# Side-chain preferences of a minibinder against a haloacid dehalogenase

The surface covered on the haloacid dehalogenase from Metallibacterium is mostly helical, a stretch of leucines and aromatic side chains bordered by arginines. A three-helix minibinder of 79 residues lies across it. All structures and binding outcomes here are computed rather than measured.

Target sequence: MSIPAETGVAASAPCTVLFDFDGVLVRGDSFSHFLWKRFRLQPWRALLLLPTLPLAPVALNRHGRWWLVRWLVRVALLGLDQAQYRVVVESHARVQALRRGAFLRDAVSSLRRHLLRGDRVVIVTGCEEHLARALLDAVGLDDIELVASQLRPGVLGMRSDVHNVGAEKVRQLARHGIAPPWACAYSDAGVDLPILAAAEAAVLVNPDAALRMRMQARLGDRYAEVDWG

Starting binder: MSVKEYEELFKDIFEVLRKLAEAPPTKENIELFLDNLEAFADLVIKAAKSDGVDIDDEALEKVVARHKEANEKMKKALD

Here is the predicted structure of the unmutated complex.
Amino acid sequence: MSIPAETGVAASAPCTVLFDFDGVLVRGDSFSHFLWKRFRLQPWRALLLLPTLPLAPVALNRHGRWWLVRWLVRVALLGLDQAQYRVVVESHARVQALRRGAFLRDAVSSLRRHLLRGDRVVIVTGCEEHLARALLDAVGLDDIELVASQLRPGVLGMRSDVHNVGAEKVRQLARHGIAPPWACAYSDAGVDLPILAAAEAAVLVNPDAALRMRMQARLGDRYAEVDWG
Amino acid sequence: MSVKEYEELFKDIFEVLRKLAEAPPTKENIELFLDNLEAFADLVIKAAKSDGVDIDDEALEKVVARHKEANEKMKKALD
């Protein structure tokens, strides 16, 4: 006699749990580190930054400031088509993953415990998707759902397309069929308040005192924190 | 200044630029954005020179000086 799968399992639906990437699973800002290496290894790119500096009128509005930020990213990626970009970023990720302390061990362990419980784990990150995927693969999390920032190919090379930060994280999750509320969200930054506020449990990773005070005030009894290394 | 120290400063400046890109367009925030954009470029150039990369200093200094002059004129115009 077999137990009907829906009767024996359907009494508890899987919980959706969100993990930020940078500062939660990975120390630091992975995409910024990648950009740094691009400029360091190919310093001629720095000369292309100088034409952007006299464009003060462009900075008068939000779209202009974001255009300038995207230009910094574009300069780092000039001359790379999609296939070349994937080779470069995956090679970078392999080296990055070998650094001592590249990952927060406690965060990886916590994520794996969620998986063992049958939770739906989704990584939601401002990091670019191929970089994030390569780092997740390096730590043995190659099948985890990922909602990340995106680049697209352009005439001169890869350029910014989706910037998955703040409120955009909620919109991108919705496009992937993931609607609030979610059971739990882990983040290290106040910019993630939109995904934290929509969580039944909002967990701050290694918050400093100022962040703790702000997030406790905003999140109330849903606030929790962890000290992960 | 070590390469690791340049790396950390680069990451901090880039994060600040992204935060200021989303910040309200006050005179102070716009001036901070422009200052950090300049610092970003200067940092990358300094890091490249500390790694022994041969950059024509005279040509570079001239371009940087013209940029700083233009940027200061624009900051004064924001007053």

Each candidate is compared with its parent, the best design up to that point. Mutated positions always belong to the binder.

## 1. V3E, L60V and R66K

V3, in helix 1, rests against target R40, while binder L60 and R66, in helix 3, make no stable target contact. It would seem that these mutations leave predicted affinity much higher, and all three are kept. E3 forms a salt bridge with target R40 and a hydrogen bond to W36, and V60 meets target L50. Charge pairing plausibly helps, although its share is not isolated.

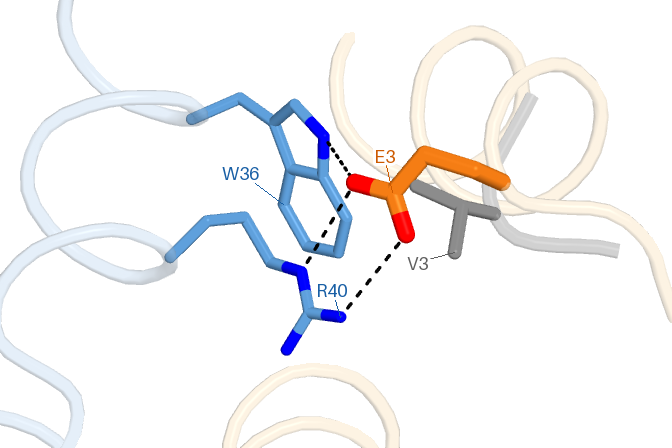
V3E beside target W36 and R40, with the old side chain gray, the new one orange and target residues blue. Throughout, dashed lines are the polar contacts of just the one model drawn; the description keeps to bonds found in a majority of the models.

## 2. L20W

L20, in helix 1, hydrogen-bonds through its backbone to target R65. The binder with L20W is a much weaker predicted hit than the parent and is discarded. It has no reliable placement on the target, so contacts cannot explain the loss, though the indole may be too bulky here.

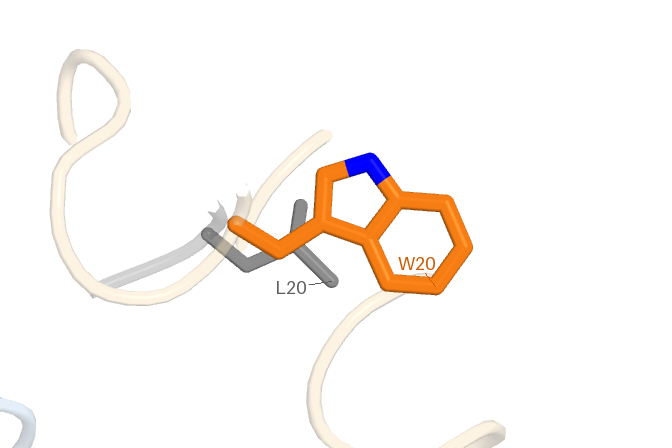
L20W laid onto the parent's pose, with no target residue near enough to draw.

## 3. V44A, A48I and V63L

In helix 2, V44 touches target F39, A46 and L49, and A48 touches target P43; V63, in helix 3, meets target L50, L53 and P54. With these mutations installed, the candidate is expected to prove far inferior, and the parent stays. A44 retains only target A46 and L63 only target L50, while I48 adds target A46 and L47. Thinner hydrophobic packing may outweigh that gain.

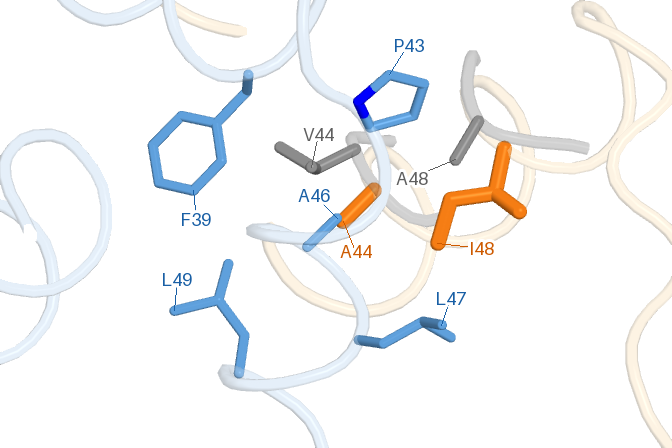
A48I and V44A with target F39, P43, A46, L47 and L49.

## 4. L34I

L34, in helix 2, lies against target A56 and A59. From what the model says, L34I likely has little effect on binding, and it is not adopted. Isoleucine reaches the same alanines, suggesting that either branching pattern fits.

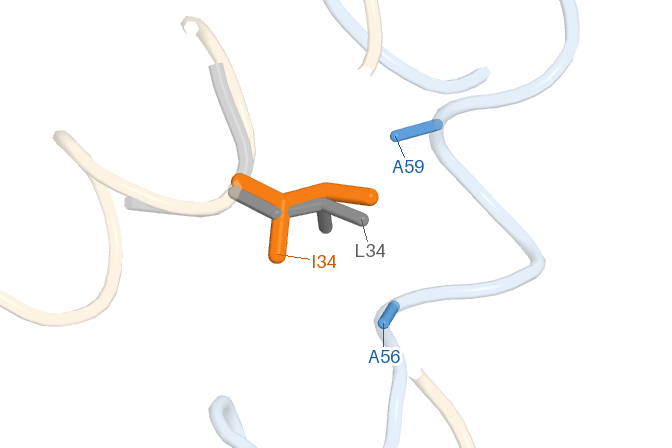
L34I with target A56 and A59.

## 5. E7Q, A21K and F40Y

In helix 1, E7 engages target H33 and W36 and pairs with R99, while A21 sits against target R65 and W66. F40, in helix 2, contacts target F39, L49 and L72. Against the target, these mutations make for a far worse predicted binder and are dropped. No dependable complex emerges. A lost charge pair, a lysine beside arginine or a hydroxyl among nonpolar groups could each contribute.

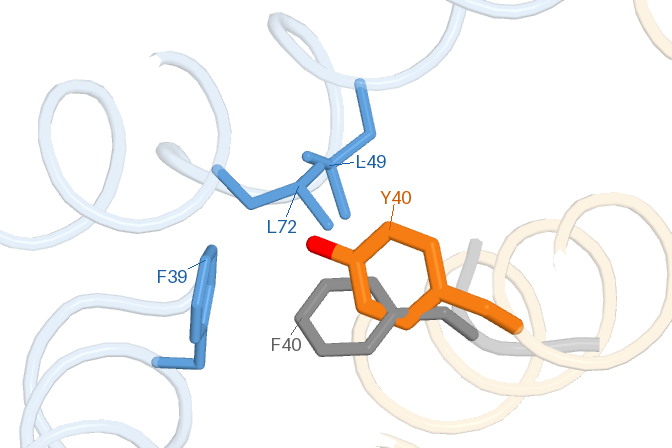
F40Y laid onto the parent's pose, with target F39, L49 and L72.

## 6. F14A and A47M

F14, in helix 1, covers target L35, V69 and V73; A47, in helix 2, adjoins target W36 and R40. The pair seems to leave computed affinity much lower and is rejected. A14 loses steady contact, while M47 adds target F39 but lacks the backbone hydrogen bond to R40. Binder F40 also parts from target F39. Either a cavity at 14 or crowding at 47 could be responsible.

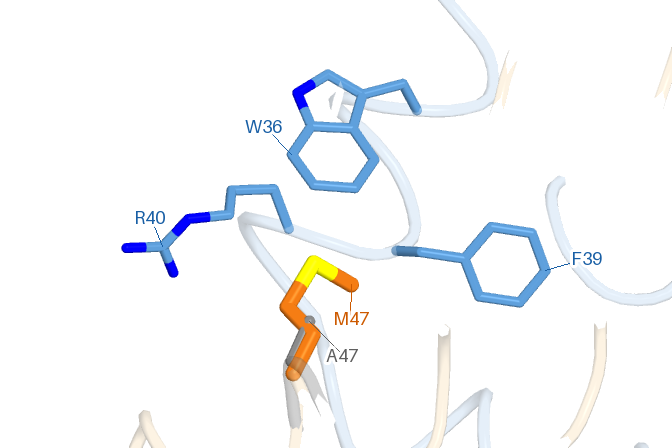
A47M with target W36, F39 and R40.

## 7. E22G

E22, at the end of helix 1, forms a salt bridge with target R62 and a hydrogen bond to W66. The binder with E22G is modelled as a much weaker hit, so glutamate stays. Glycine holds no stable contact, and the binder sits differently, suggesting that these polar links help orient it.

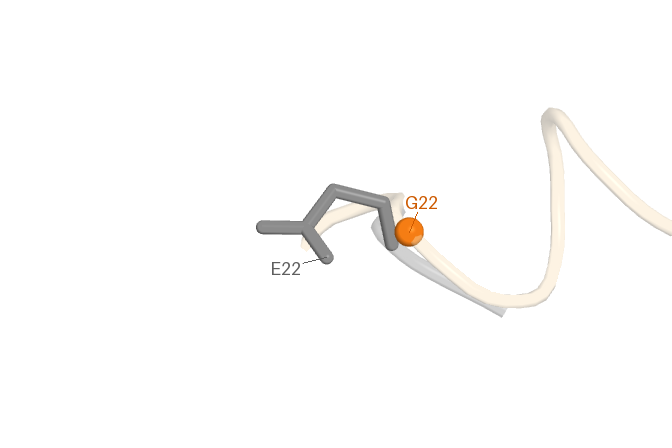
E22G with the parent laid onto the new pose and no target residue near enough to draw.

## 8. Y6M and M74V

Y6, in helix 1, leans on target W36, and M74, in helix 3, on target A56 and L60. With both mutations installed, the candidate is predicted to prove superior and becomes the parent. M6 keeps target W36, and V74 adds target P57. Binder L37, L43 and K66 gain target T52, W36 and P54, respectively. The smaller side chains may let the helices settle closer, but neither can be credited alone.

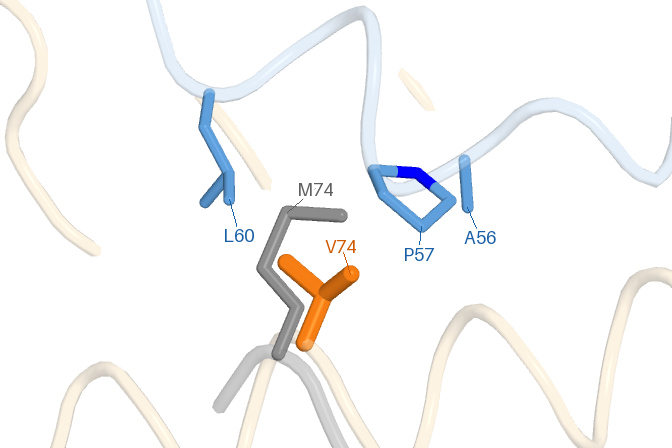
M74V with target A56, P57 and L60.

## 9. F10N and L20F

In helix 1, F10 nestles among target L35, W36 and F39, and the L20 backbone bonds to target R65. According to the model, the pair likely diminishes binding greatly, and it is set aside. The binder's placement becomes uncertain. Removing a ring from a hydrophobic cluster may be costly, as may aromatic bulk at 20, echoing L20W.

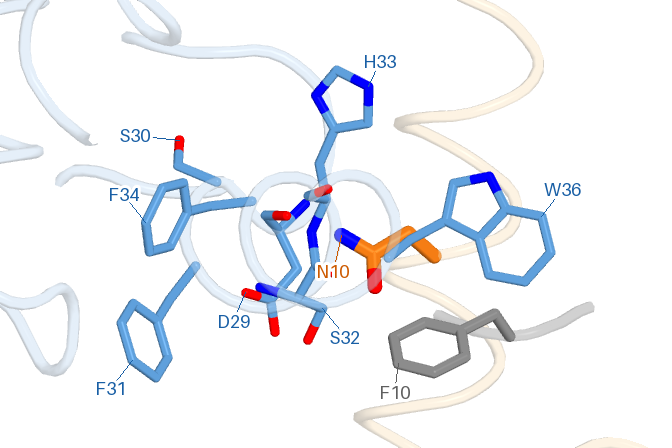
F10N laid onto the parent's pose, with nearby target residues including S32, H33 and W36.

## 10. I55H

I55, in the loop after helix 2, touches target L47. I55H makes for a worse binder in the prediction and is not kept. Histidine finds no steady partner, and the distant bond from the A21 backbone to target R65 disappears. The more polar ring probably suits a leucine surface poorly.

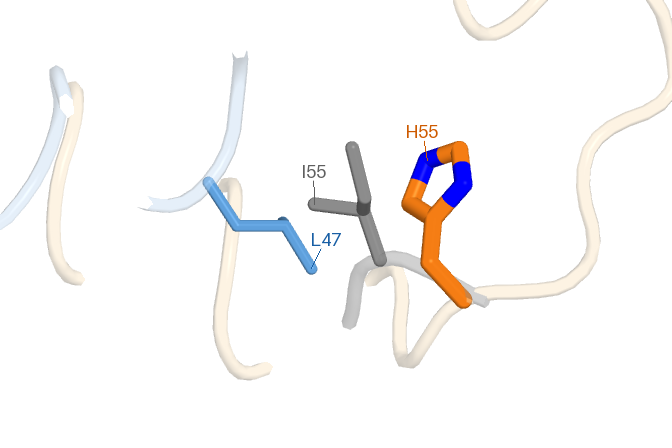
I55H with target L47.

## 11. V44F

V44 sits among target F39, A46 and L49. It would seem that V44F leaves modelled affinity far lower, so valine remains. The ring adds target W36, but binder F40 loses target F39, and L37 loses target T52 and L72. An oversized side chain here probably disturbs its neighbors' packing.

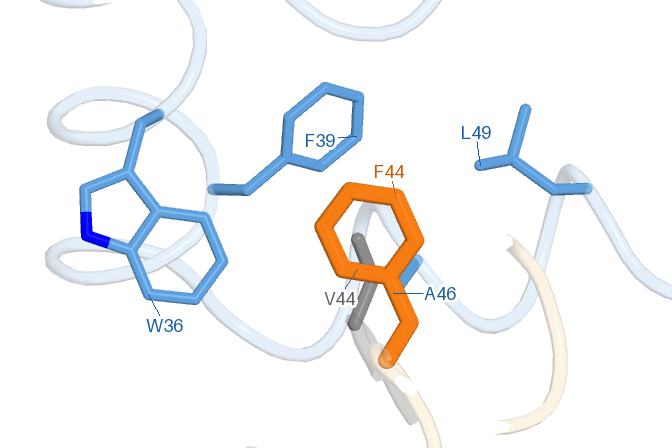
V44F with target W36, F39, A46 and L49.

## 12. F14L

F14 spans target L35, V69 and V73. The binder with F14L is a predicted hit comparable to the parent, which is retained. Leucine only grazes target S32 and L35, so the ring's fuller contacts appear dispensable.

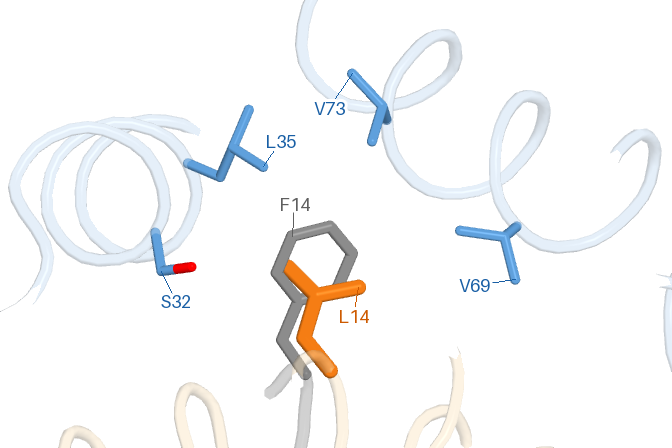
F14L with target S32, L35, V69 and V73.

## 13. E3L, F14M and D51Y

E3 and the helix 2 residue D51 both pair with target R40, while F14 covers target L35, V69 and V73. With these mutations, the candidate is expected to prove inferior and goes no further. L3 and M14 merely brush the target, and Y51 lies against target R40 with a hydrogen bond. Since position 14 tolerates leucine, the lost salt bridges are the likelier cause, though they are not tested separately.

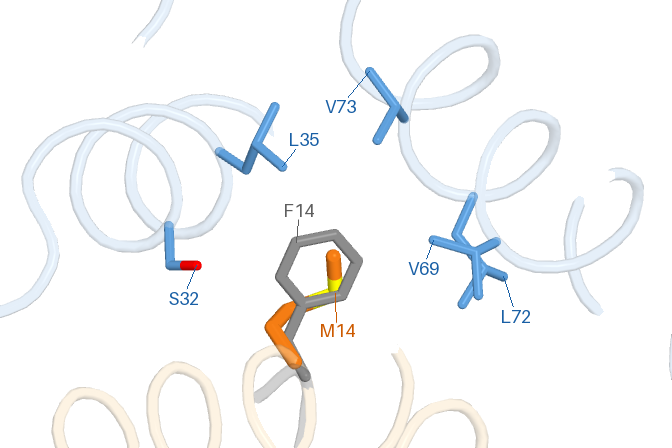
F14M with target S32, L35, V69, L72 and V73.

## 14. E3D, R18Y and I45G

E3 bonds to target W36 and R40. R18, in helix 1, pairs with target D29 and contacts S32 and W66, while I45, in helix 2, touches target L50. The model indicates that the set likely diminishes binding, and the parent stands. D3 keeps only the salt bridge, Y18 trades its polar bonds for packing against target W66, V69 and H163, and G45 scarcely reaches target A46. Any of these losses could matter.

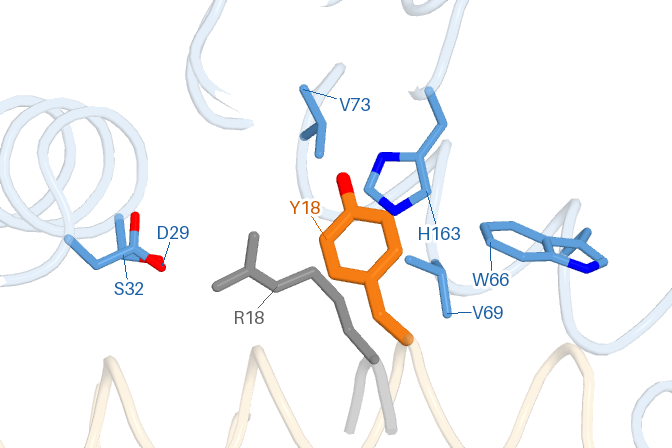
R18Y with target D29, S32, W66, V69, V73 and H163.

## 15. L37V, F40Q and V44L

Along helix 2, L37 meets target T52 and L72, while F40 and V44 share target F39 and L49. These mutations make for a far worse computed binder and are abandoned. Without a trustworthy complex the cause is unclear, but a polar glutamine and resized neighbors probably fit this nonpolar patch badly.

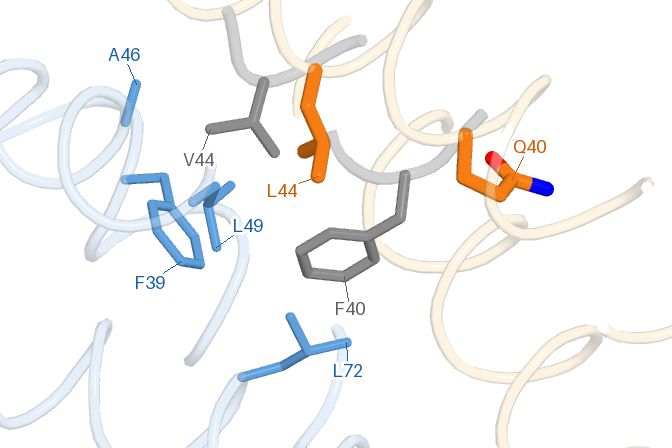
V44L and F40Q laid onto the parent's pose, with target F39, A46, L49 and L72.

## 16. I55V and L78M

I55 contacts target L47, and L78, late in helix 3, contacts target L60. The pair appears to leave predicted affinity about where it was and is not carried forward. V55 just reaches target L47 and M78 keeps target L60, so preserving nonpolar character may suffice.

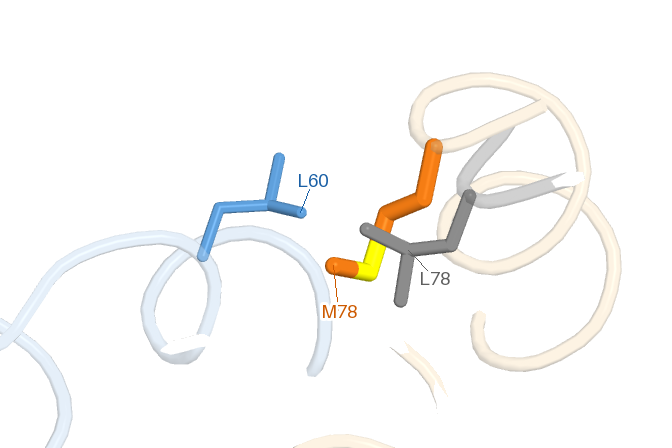
L78M with target L60.

## 17. V63A

V63 faces target L50, L53 and P54. The binder with V63A is a stronger predicted hit than the parent and replaces it. A63 touches only target L50, but binder A41, V60 and A70 gain target L49, L50 and P57, respectively, while L37 loses target T52. A smaller residue plausibly lets the surrounding surface approach more closely.

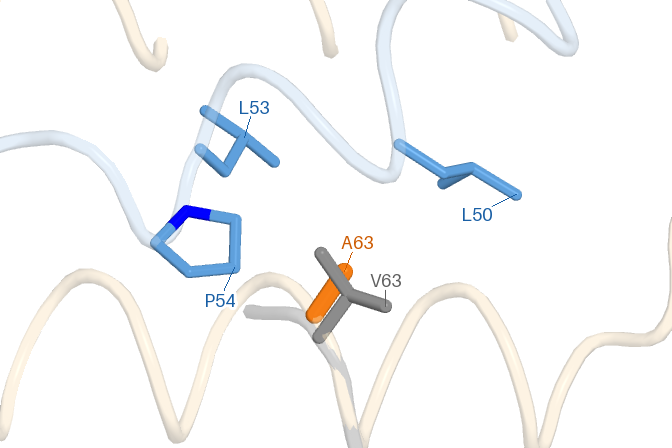
V63A with target L50, L53 and P54.

## The resulting design and the target's preferences

Candidate 17 is the best overall and is predicted to bind far better than the start. It carries V3E, Y6M, L60V, V63A, R66K and M74V.

Final sequence: MSEKEMEELFKDIFEVLRKLAEAPPTKENIELFLDNLEAFADLVIKAAKSDGVDIDDEAVEKAVAKHKEANEKVKKALD

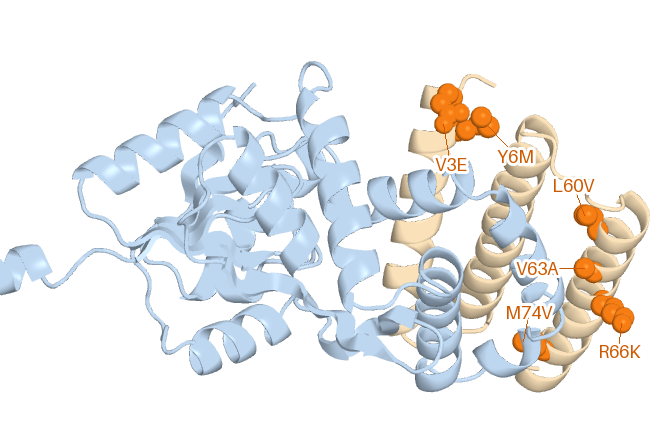
The final complex, with the target pale blue, the binder pale orange and side chains that differ from the start as orange spheres.

The predictions favor a hydrophobic center held between polar anchors. Binder F10, L37, F40 and V44 cover the patch around target W36, F39, L49 and L72, although only position 44 is tested alone. At the edges, the favored design sets acidic E3 and D51 against target R40, E22 against target R62, and basic R18 against target D29. The evidence is most direct for E22.

Fit appears to matter more than bulk. The predictions favor alanine at binder position 63, valine at 44, an aliphatic residue at 55, and M6 together with V74, while tolerating conservative nonpolar replacements at 14, 34 and 78. They disfavor aromatic side chains at 20 and 44, glycine at 22, histidine at 55, and combinations that strip the edge charges or put polar groups into the hydrophobic center.